Editing a nanobody against a bacterial cupin type-2 domain-containing protein

Target sequence: MKNLFDKKNIDWSKEISEILATGSNVRVERIVSTGQSSPKDFWYDQEEFEWVCVIQGEGIIDWADGARRTLKVGDWVLISPHEKHRVSSTTKEPPCIWLAFFWKE

Starting nanobody, numbered sequentially along the chain: QVQLQESGGGLVQPGGSLRLSCAASGLTFSYNDMGWFRQAPGKEREFVAMIAYGGTSADYADSVKGRFTISRDNGKNTVYLQMDSLKPEDTAVYYCAAVRHSHFPSYGADQYDSWGQGTQVTVSS

Co-folded model of the target and the binder:
Amino acid sequence: MKNLFDKKNIDWSKEISEILATGSNVRVERIVSTGQSSPKDFWYDQEEFEWVCVIQGEGIIDWADGARRTLKVGDWVLISPHEKHRVSSTTKEPPCIWLAFFWKE
Amino acid sequence: QVQLQESGGGLVQPGGSLRLSCAASGLTFSYNDMGWFRQAPGKEREFVAMIAYGGTSADYADSVKGRFTISRDNGKNTVYLQMDSLKPEDTAVYYCAAVRHSHFPSYGADQYDSWGQGTQVTVSS
């Protein structure tokens, strides 16, 4: 039985990502963060759409335009290609678990 | 399996320039943050630069800021390190490293999952 809340694959020194499924232009990832935060003015800019949901803990996403979302369990966002964003904070106890779908048109 | 291969090292005089390349295979390159580390004899491997997947943001060790530039070409599965104004203290074996997808930049050697074999850079009169 595969379970998104599995307590395996936790690394307290870094975020761990696991690919759960792939298609031609899509991948599904389970991502476990353990209290990490991004440096000021460091931004990700990706070619993919990213739909991402928090399923345990909490995470905060910042956008370069000043927008900010605190995601609690069940909250999700859609990040469009080239939206500059970062994860500015994640909970450590409990670890923040993300379910993410990445795709290109 | 992930394979990284550095090239472009060599002997150069102080004040000179070199461009290192790192070719990646066996991984989906666009899903990876990429980094350069260096190791001088008798010292631990130290962070030089990293570039986020997607290529927009990069960060540098203080000792190389303003002199080194990291870049990536996802179409060629290659990351580059342009090294200008080289100094004798830049002499080291330079290693390319990769870590799959991260919300966060990685600065510690222990955070990177894949490593190249290294290329020697020697800065000497």

None of these binders has been made or tested, and all structures and effects on binding are computed.

Trial 1. The edits are M50→H in CDR2 and S102→R in CDR3. Binder M50 rests against target F42, and the backbone of S102 hydrogen-bonds to target Y44. Carrying both, the binder is predicted to be impaired in binding relative to the starting design, which remains the current lead. H50 still meets F42, while R102 lies along target E15 and S17 and bonds to the E15 backbone. Losing the Y44 bond may matter, but either edit could be responsible.

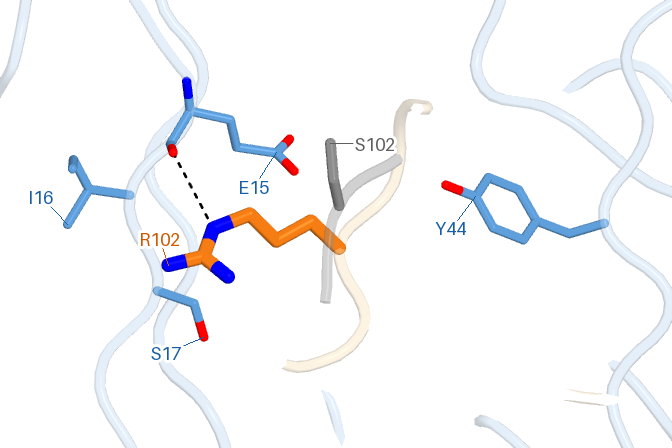
S102→R near target E15, S17 and Y44, with the old side chain gray, the new one orange and target residues blue. The close-ups each come from a single predicted structure, whose polar contacts are dashed; the text goes by what most predictions agree on, which may be fewer bonds.

Trial 2. The edits are A58→F in CDR2 and H103→R in CDR3. A58 only grazes target F42; H103 sits among target I31, V87 and W98 and hydrogen-bonds to E15 and S38. The prediction reads as a better binder, and this becomes the current lead. F58 remains marginal. R103 keeps the nonpolar contacts and forms a salt bridge with E15, while binder Y31 and Y53 gain bonds to target E29 and R27. A long, positive side chain plausibly suits a site that is both greasy and acidic, though the edits are not separated.

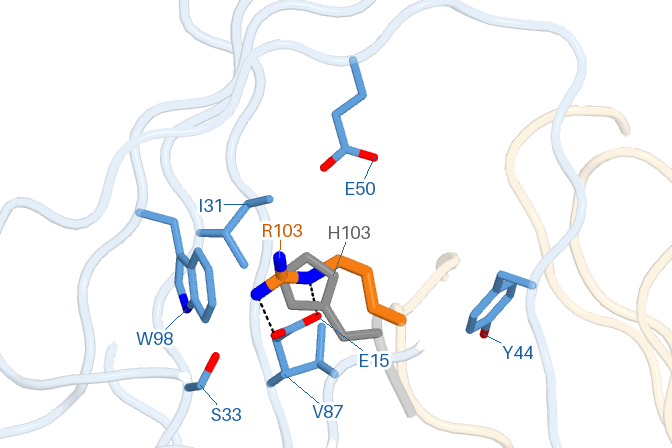
H103→R among target E15, I31, V87 and W98.

Trial 3. The edits are R103→F and P105→T, both in CDR3. R103 holds the salt bridge to target E15, and P105 lies against target P39 and F42. The predicted change in binding from the current lead is a large decrease. F103 gives up E15 and I31 and reaches target E50, V52 and H85; T105 trades proline's contacts for a backbone bond to target Y44. Lost charge pairing and a less rigid loop are both possible causes.

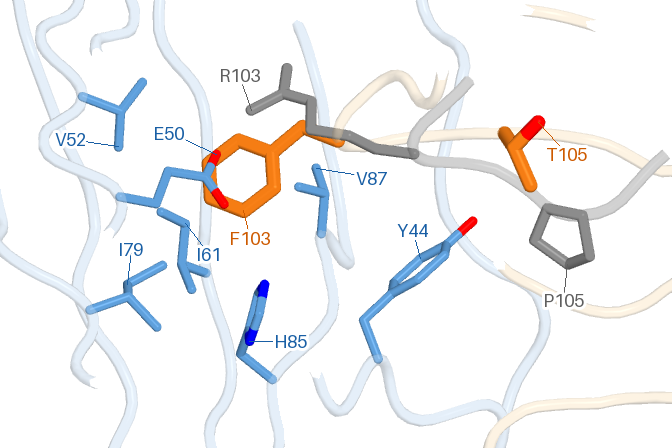
R103→F and P105→T near target Y44, E50, V52 and H85.

Trial 4. The edit is R103→D alone, replacing the side chain that pairs with target E15 and touches I31, V87 and W98. With it, the binder is predicted to be severely impaired relative to the current lead. No reliable bound arrangement emerges. Aspartate is short and negative, so it probably underfills the site and is repelled by E15.

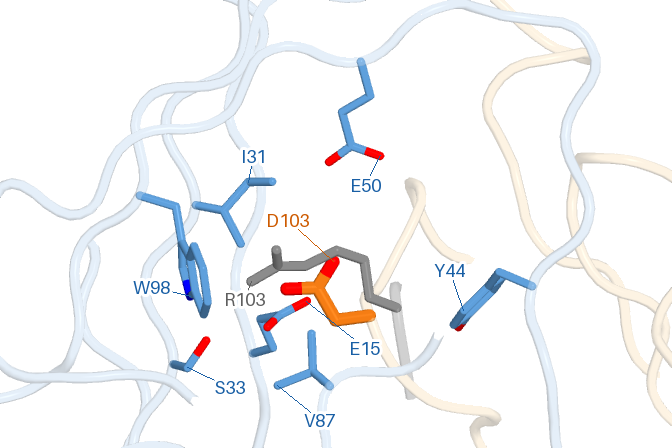
R103→D with target E15, I31, V87 and W98.

Trial 5. The edit is S102→V. In the current lead, this serine hydrogen-bonds to target E15. The prediction marks it as probably a neutral change, and it is not carried forward. V102 makes nonpolar contact with target E15 and I31, which may offset the missing hydroxyl.

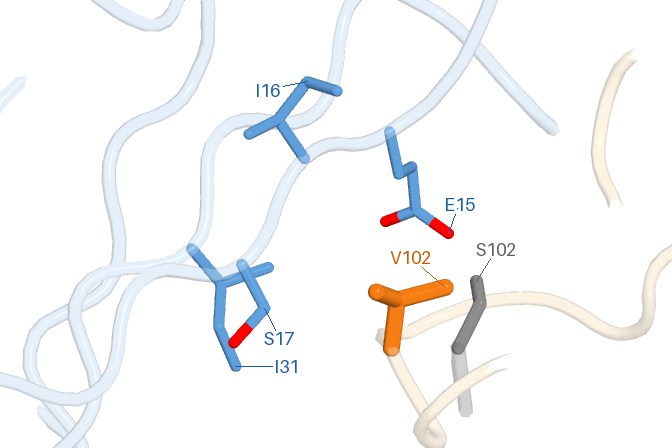
S102→V beside target E15 and I31.

Trial 6. The edit is R103→I, again at the residue spanning target E15, I31, V87 and W98. The computed change in binding is a large drop from the current lead. The binder cannot be placed with confidence. Hydrophobicity alone appears insufficient here: branched isoleucine has neither arginine's reach nor a polar group to offer E15.

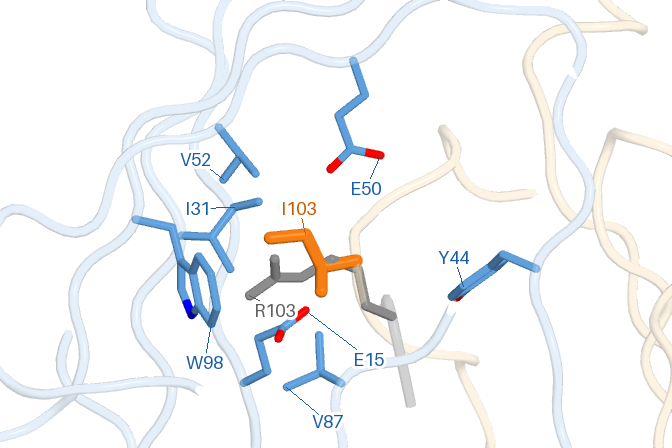
R103→I with target E15, I31, V87 and W98.

Trial 7. The edit is F104→S in CDR3. The phenyl ring lies against target E15, V87 and the Q36–S37–S38 loop. Carrying serine, the binder is expected to bind less well than the current lead. S104 hydrogen-bonds to target E15 and, through its backbone, Y44, but no longer reaches S38 or V87. The new bonds apparently do not repay the surface that the ring buried.

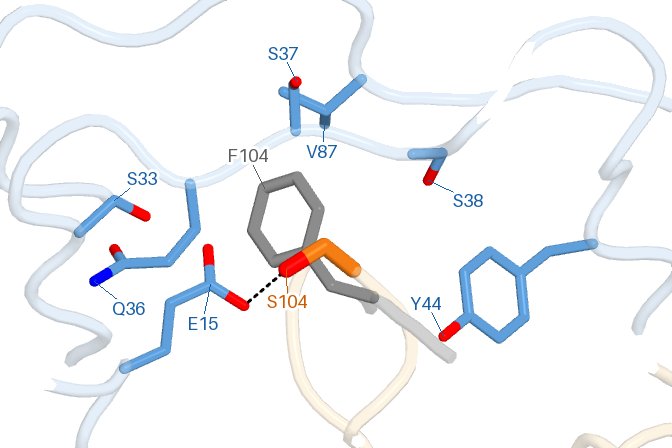
F104→S near target E15, Q36, S37, S38 and V87.

Trial 8. The edits are V99→Y and P105→Y in CDR3. V99 brushes target K14, and P105 sits against target P39 and F42. The pair is predicted to give a much worse binder than the current lead. There is no dependable model of the complex, so contacts cannot explain the result. Either bulky ring might disturb the loop, as might removing proline.

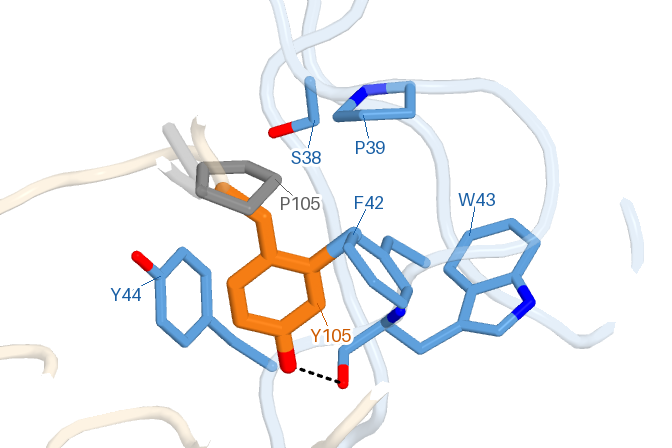
P105→Y near target P39, F42 and Y44.

Trial 9. The edit is Y53→D in CDR2, where tyrosine hydrogen-bonds to target R27 and E48. The predicted change in binding is a decrease from the current lead. D53 makes neither bond and puts its negative charge close to E48. Tyrosine's long, neutral side chain probably suits these oppositely charged neighbors because its hydroxyl can both donate and accept.

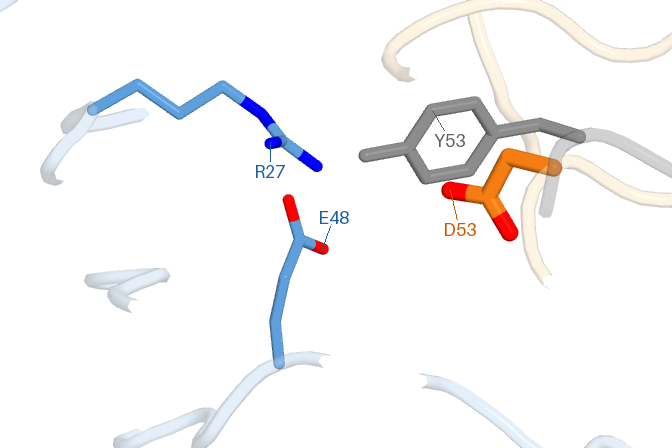
Y53→D beside target R27 and E48.

Trial 10. The edit is Y53→H, at the same link to target R27 and E48. With histidine, the binder is modelled as impaired relative to the current lead. H53 settles against target Y44 without either bond, and binder R103 loses its salt bridge to target E15. Since histidine brings no negative charge, insufficient reach may be what it shares with aspartate.

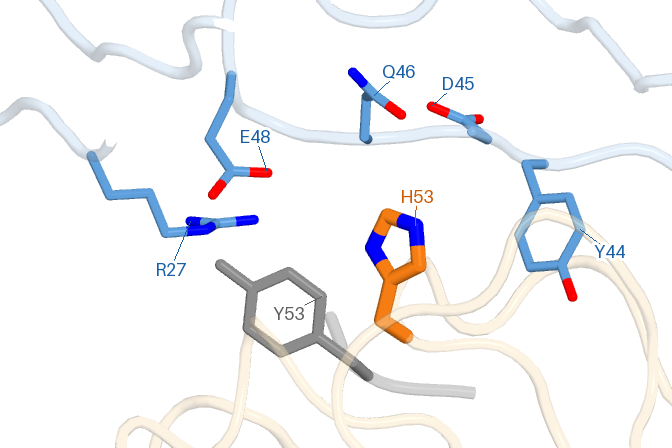
Y53→H near target R27, Y44 and E48.

Trial 11. The edits are S57→D in CDR2 and F104→Q. S57 touches target Y44 and bonds to the D45 backbone; F104 covers target E15, Q36 to S38, and V87. The prediction points to a far worse binder than the current lead. D57 keeps serine's contacts but brings an acid against D45. Q104 retains only Q36 and adds a backbone bond to Y44. Lost ring contact would agree with trial 7, though charge repulsion may contribute.

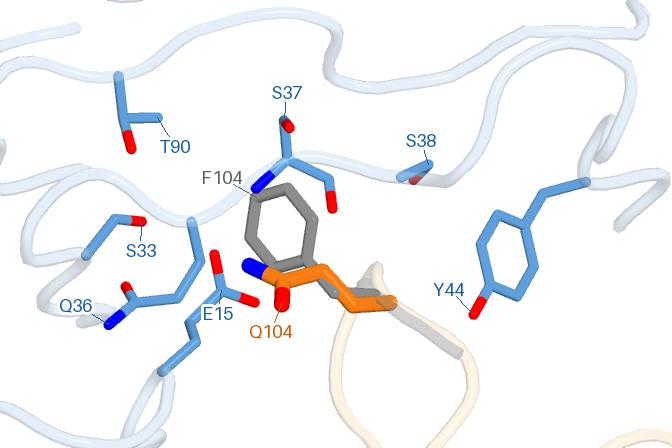
F104→Q near target E15, Q36, S37, S38 and Y44.

Trial 12. The edits are R103→H and F104→Y, at neighbors that both contact target E15 and V87. The computed change from the current lead is a large decrease in binding. H103 recovers its starting contacts, without a salt bridge. Y104 still lines the Q36–S38 loop and bonds to the E15 backbone, but loses V87. The added hydroxyl may shift the ring, although its effect cannot be separated from losing arginine.

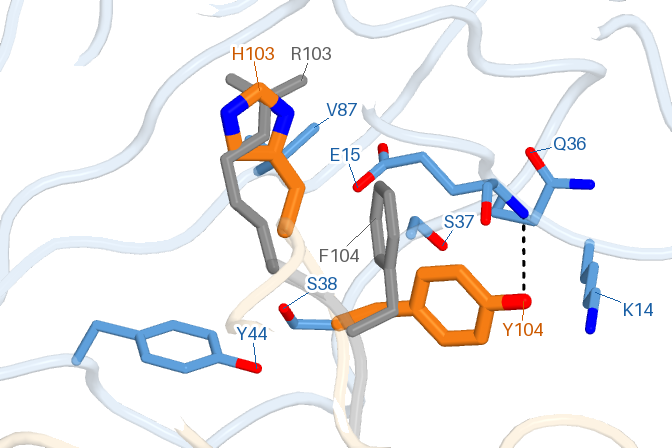
R103→H and F104→Y near target E15, Q36, S37, S38 and V87.

Trial 13. The edit is A52→I in CDR2, where alanine touches target Y44. Carrying it, the binder is predicted to be essentially unchanged in binding, so the current lead stays. I52 contacts both target F42 and Y44. There seems to be room for a larger aliphatic group, with no clear reward for filling it.

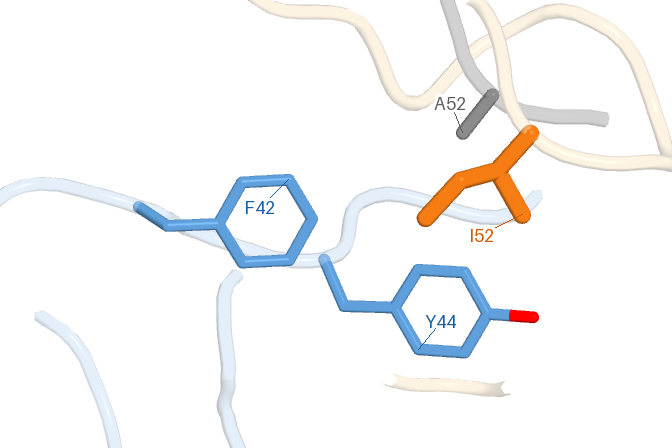
A52→I against target F42 and Y44.

Trial 14. The edits are A52→V and S102→R. A52 touches target Y44, and S102 hydrogen-bonds to target E15. The expected result is a worse binder than the current lead. Binder V52 meets F42 and Y44, much as isoleucine does. R102 bonds to the E15 backbone, and the salt bridge of binder R103 moves from E15 to target E50. With trial 1, this casts suspicion on R102 crowding its neighbor, but that edit is never tried alone.

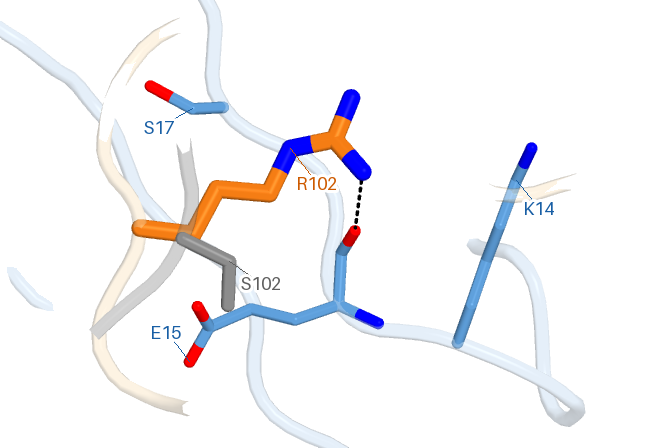
S102→R near target K14, E15 and S17.

Trial 15. The edits are M50→V and, in CDR3, Q111→Y. In the current lead M50 has no consistent target contact, and Q111 only skims target K14. The predicted change in binding is a steep decrease. No trustworthy bound structure results, and the sparse old contacts do not explain why. These positions may help shape the binder's own loops.

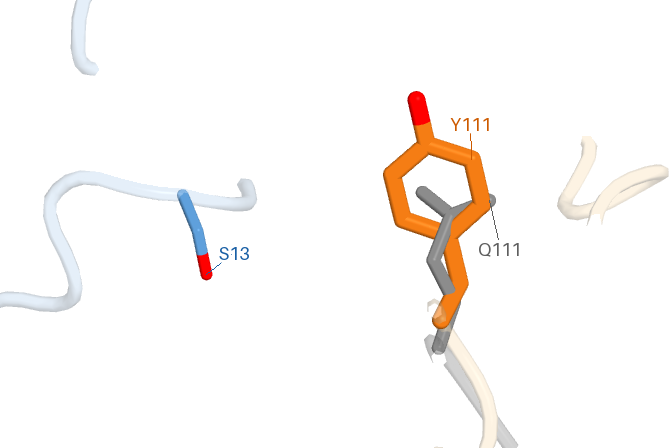
Q111→Y near target S13.

Trial 16. The edit is R100→F in CDR3, where arginine makes only glancing contact with target S17. Carrying it, the binder is predicted to be greatly improved in binding, and it becomes the current lead. F100 lies across the target's strand residues S17, I19 and E29. Binder H101 gains a bond to target R27, while binder Y53 loses its own. A flat nonpolar ring likely covers the patch around I19 better than a flexible, charged chain.

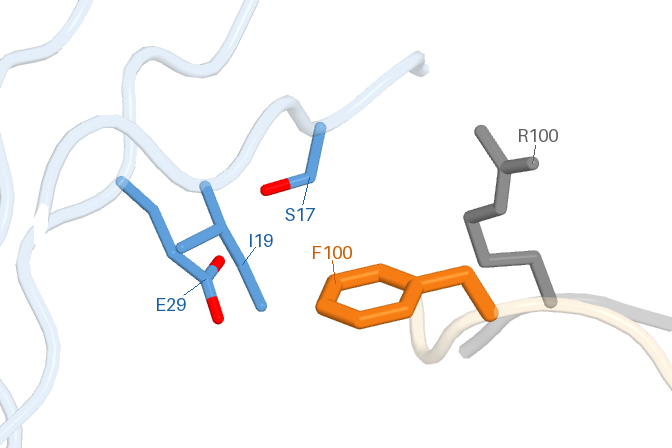
R100→F against target S17, I19 and E29.

Trial 17. The edits are A52→S and H101→A. A52 touches target Y44; H101, in CDR3, hydrogen-bonds to target R27 and E29 and leans on target F102. The prediction is of a worse binder than the current lead. S52 keeps the Y44 contact, whereas A101 drops all of histidine's partners and merely brushes target S17. The missing imidazole is the likelier cause, though it is not isolated.

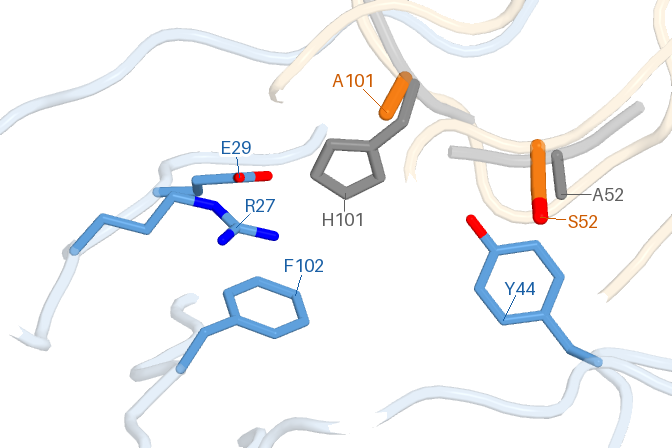
H101→A and A52→S with target R27, E29, Y44 and F102.

Trial 18. The edits are Y31→F in CDR1 and R103→Y. Binder Y31 rests on target I19 and R27; R103 has its usual contacts and now also bonds to target S33. The computed change in binding is a decrease from the current lead. F31 preserves tyrosine's contacts. Y103 keeps the nonpolar neighbors and hydrogen-bonds to target E50, but lacks the E15 salt bridge and the S33 bond. Those losses may explain the decline, although Y31→F could contribute.

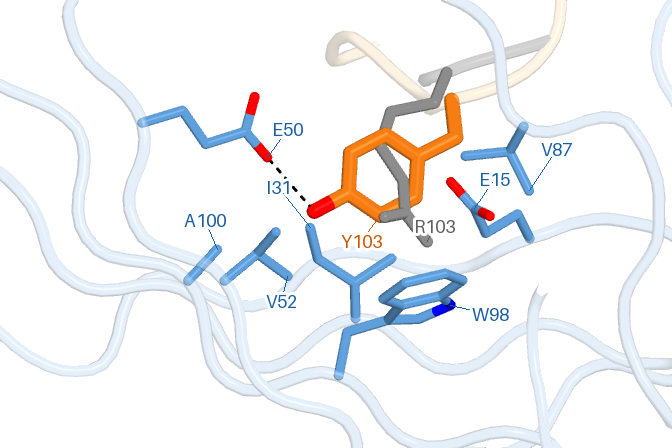
R103→Y among target E15, I31, E50, V87 and W98.

Trial 19. The edits are V99→T and F104→K. V99 is at the fringe of target K14, and F104 spans target E15, Q36 to S38, and V87. With both, the binder is predicted to be strongly impaired relative to the current lead. T99 has no lasting contact. K104 follows the loop but leaves E15 and V87, and binder R103 switches its salt bridge to target E50. Losing the ring is again a plausible cause, with the share of V99→T unknown.

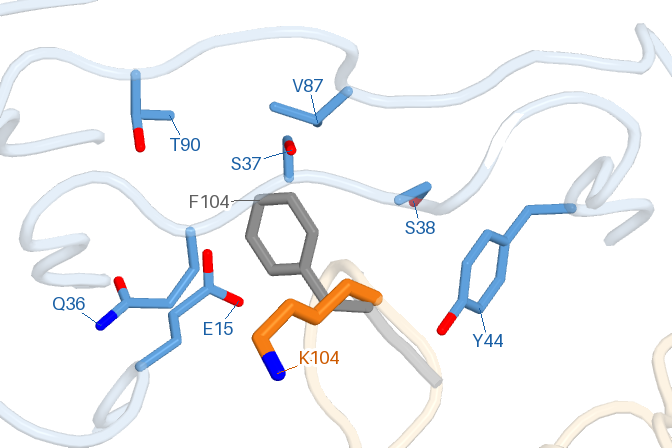
F104→K near target E15, Q36, S37, S38 and V87.

The best design overall is that of trial 16, carrying A58→F, R100→F and H103→R. It has a confidently modelled interface and is predicted to bind far better than the starting design.

Final sequence: QVQLQESGGGLVQPGGSLRLSCAASGLTFSYNDMGWFRQAPGKEREFVAMIAYGGTSFDYADSVKGRFTISRDNGKNTVYLQMDSLKPEDTAVYYCAAVFHSRFPSYGADQYDSWGQGTQVTVSS

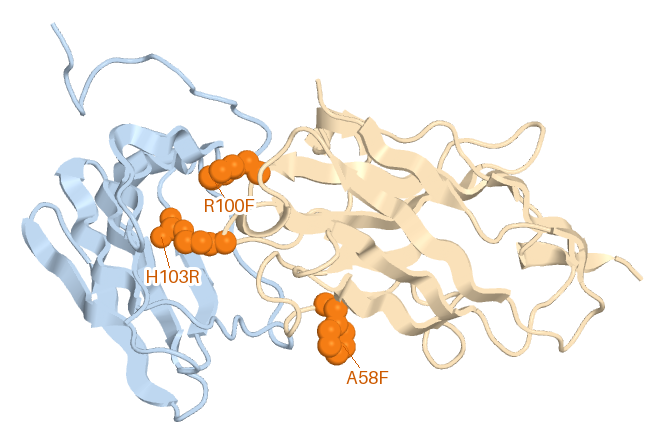
The final complex, with the target pale blue, the binder pale orange and side chains that differ from the start as orange spheres.

For this target, the predictions favor an interface carried by binder positions 100 to 105 of CDR3. The clearest gain comes from phenylalanine at 100, over target S17, I19 and E29. At 103 they favor arginine, long enough to contact target I31, V87 and W98 and charged to pair with E15. At 104 they favor phenylalanine, reaching both the target's Q36–S38 loop and V87. Histidine at 101, linking target R27 and E29, and proline at 105, against target P39 and F42, look worth keeping, though they were changed only alongside other edits.

In CDR2, the predictions favor tyrosine at 53, within reach of target E48. Binder position 52 accepts alanine or isoleucine, and 102 accepts serine or valine. F58 is carried along without evidence of a benefit of its own.

The predictions argue against aspartate or isoleucine at 103, shorter side chains at 53, and polar replacements at 104. More tentatively, they disfavor arginine at 102 and an acid at 57, beside target D45. Positions with little target contact also call for care, since the paired edits at binder 50 and 111 bring a large predicted loss of binding.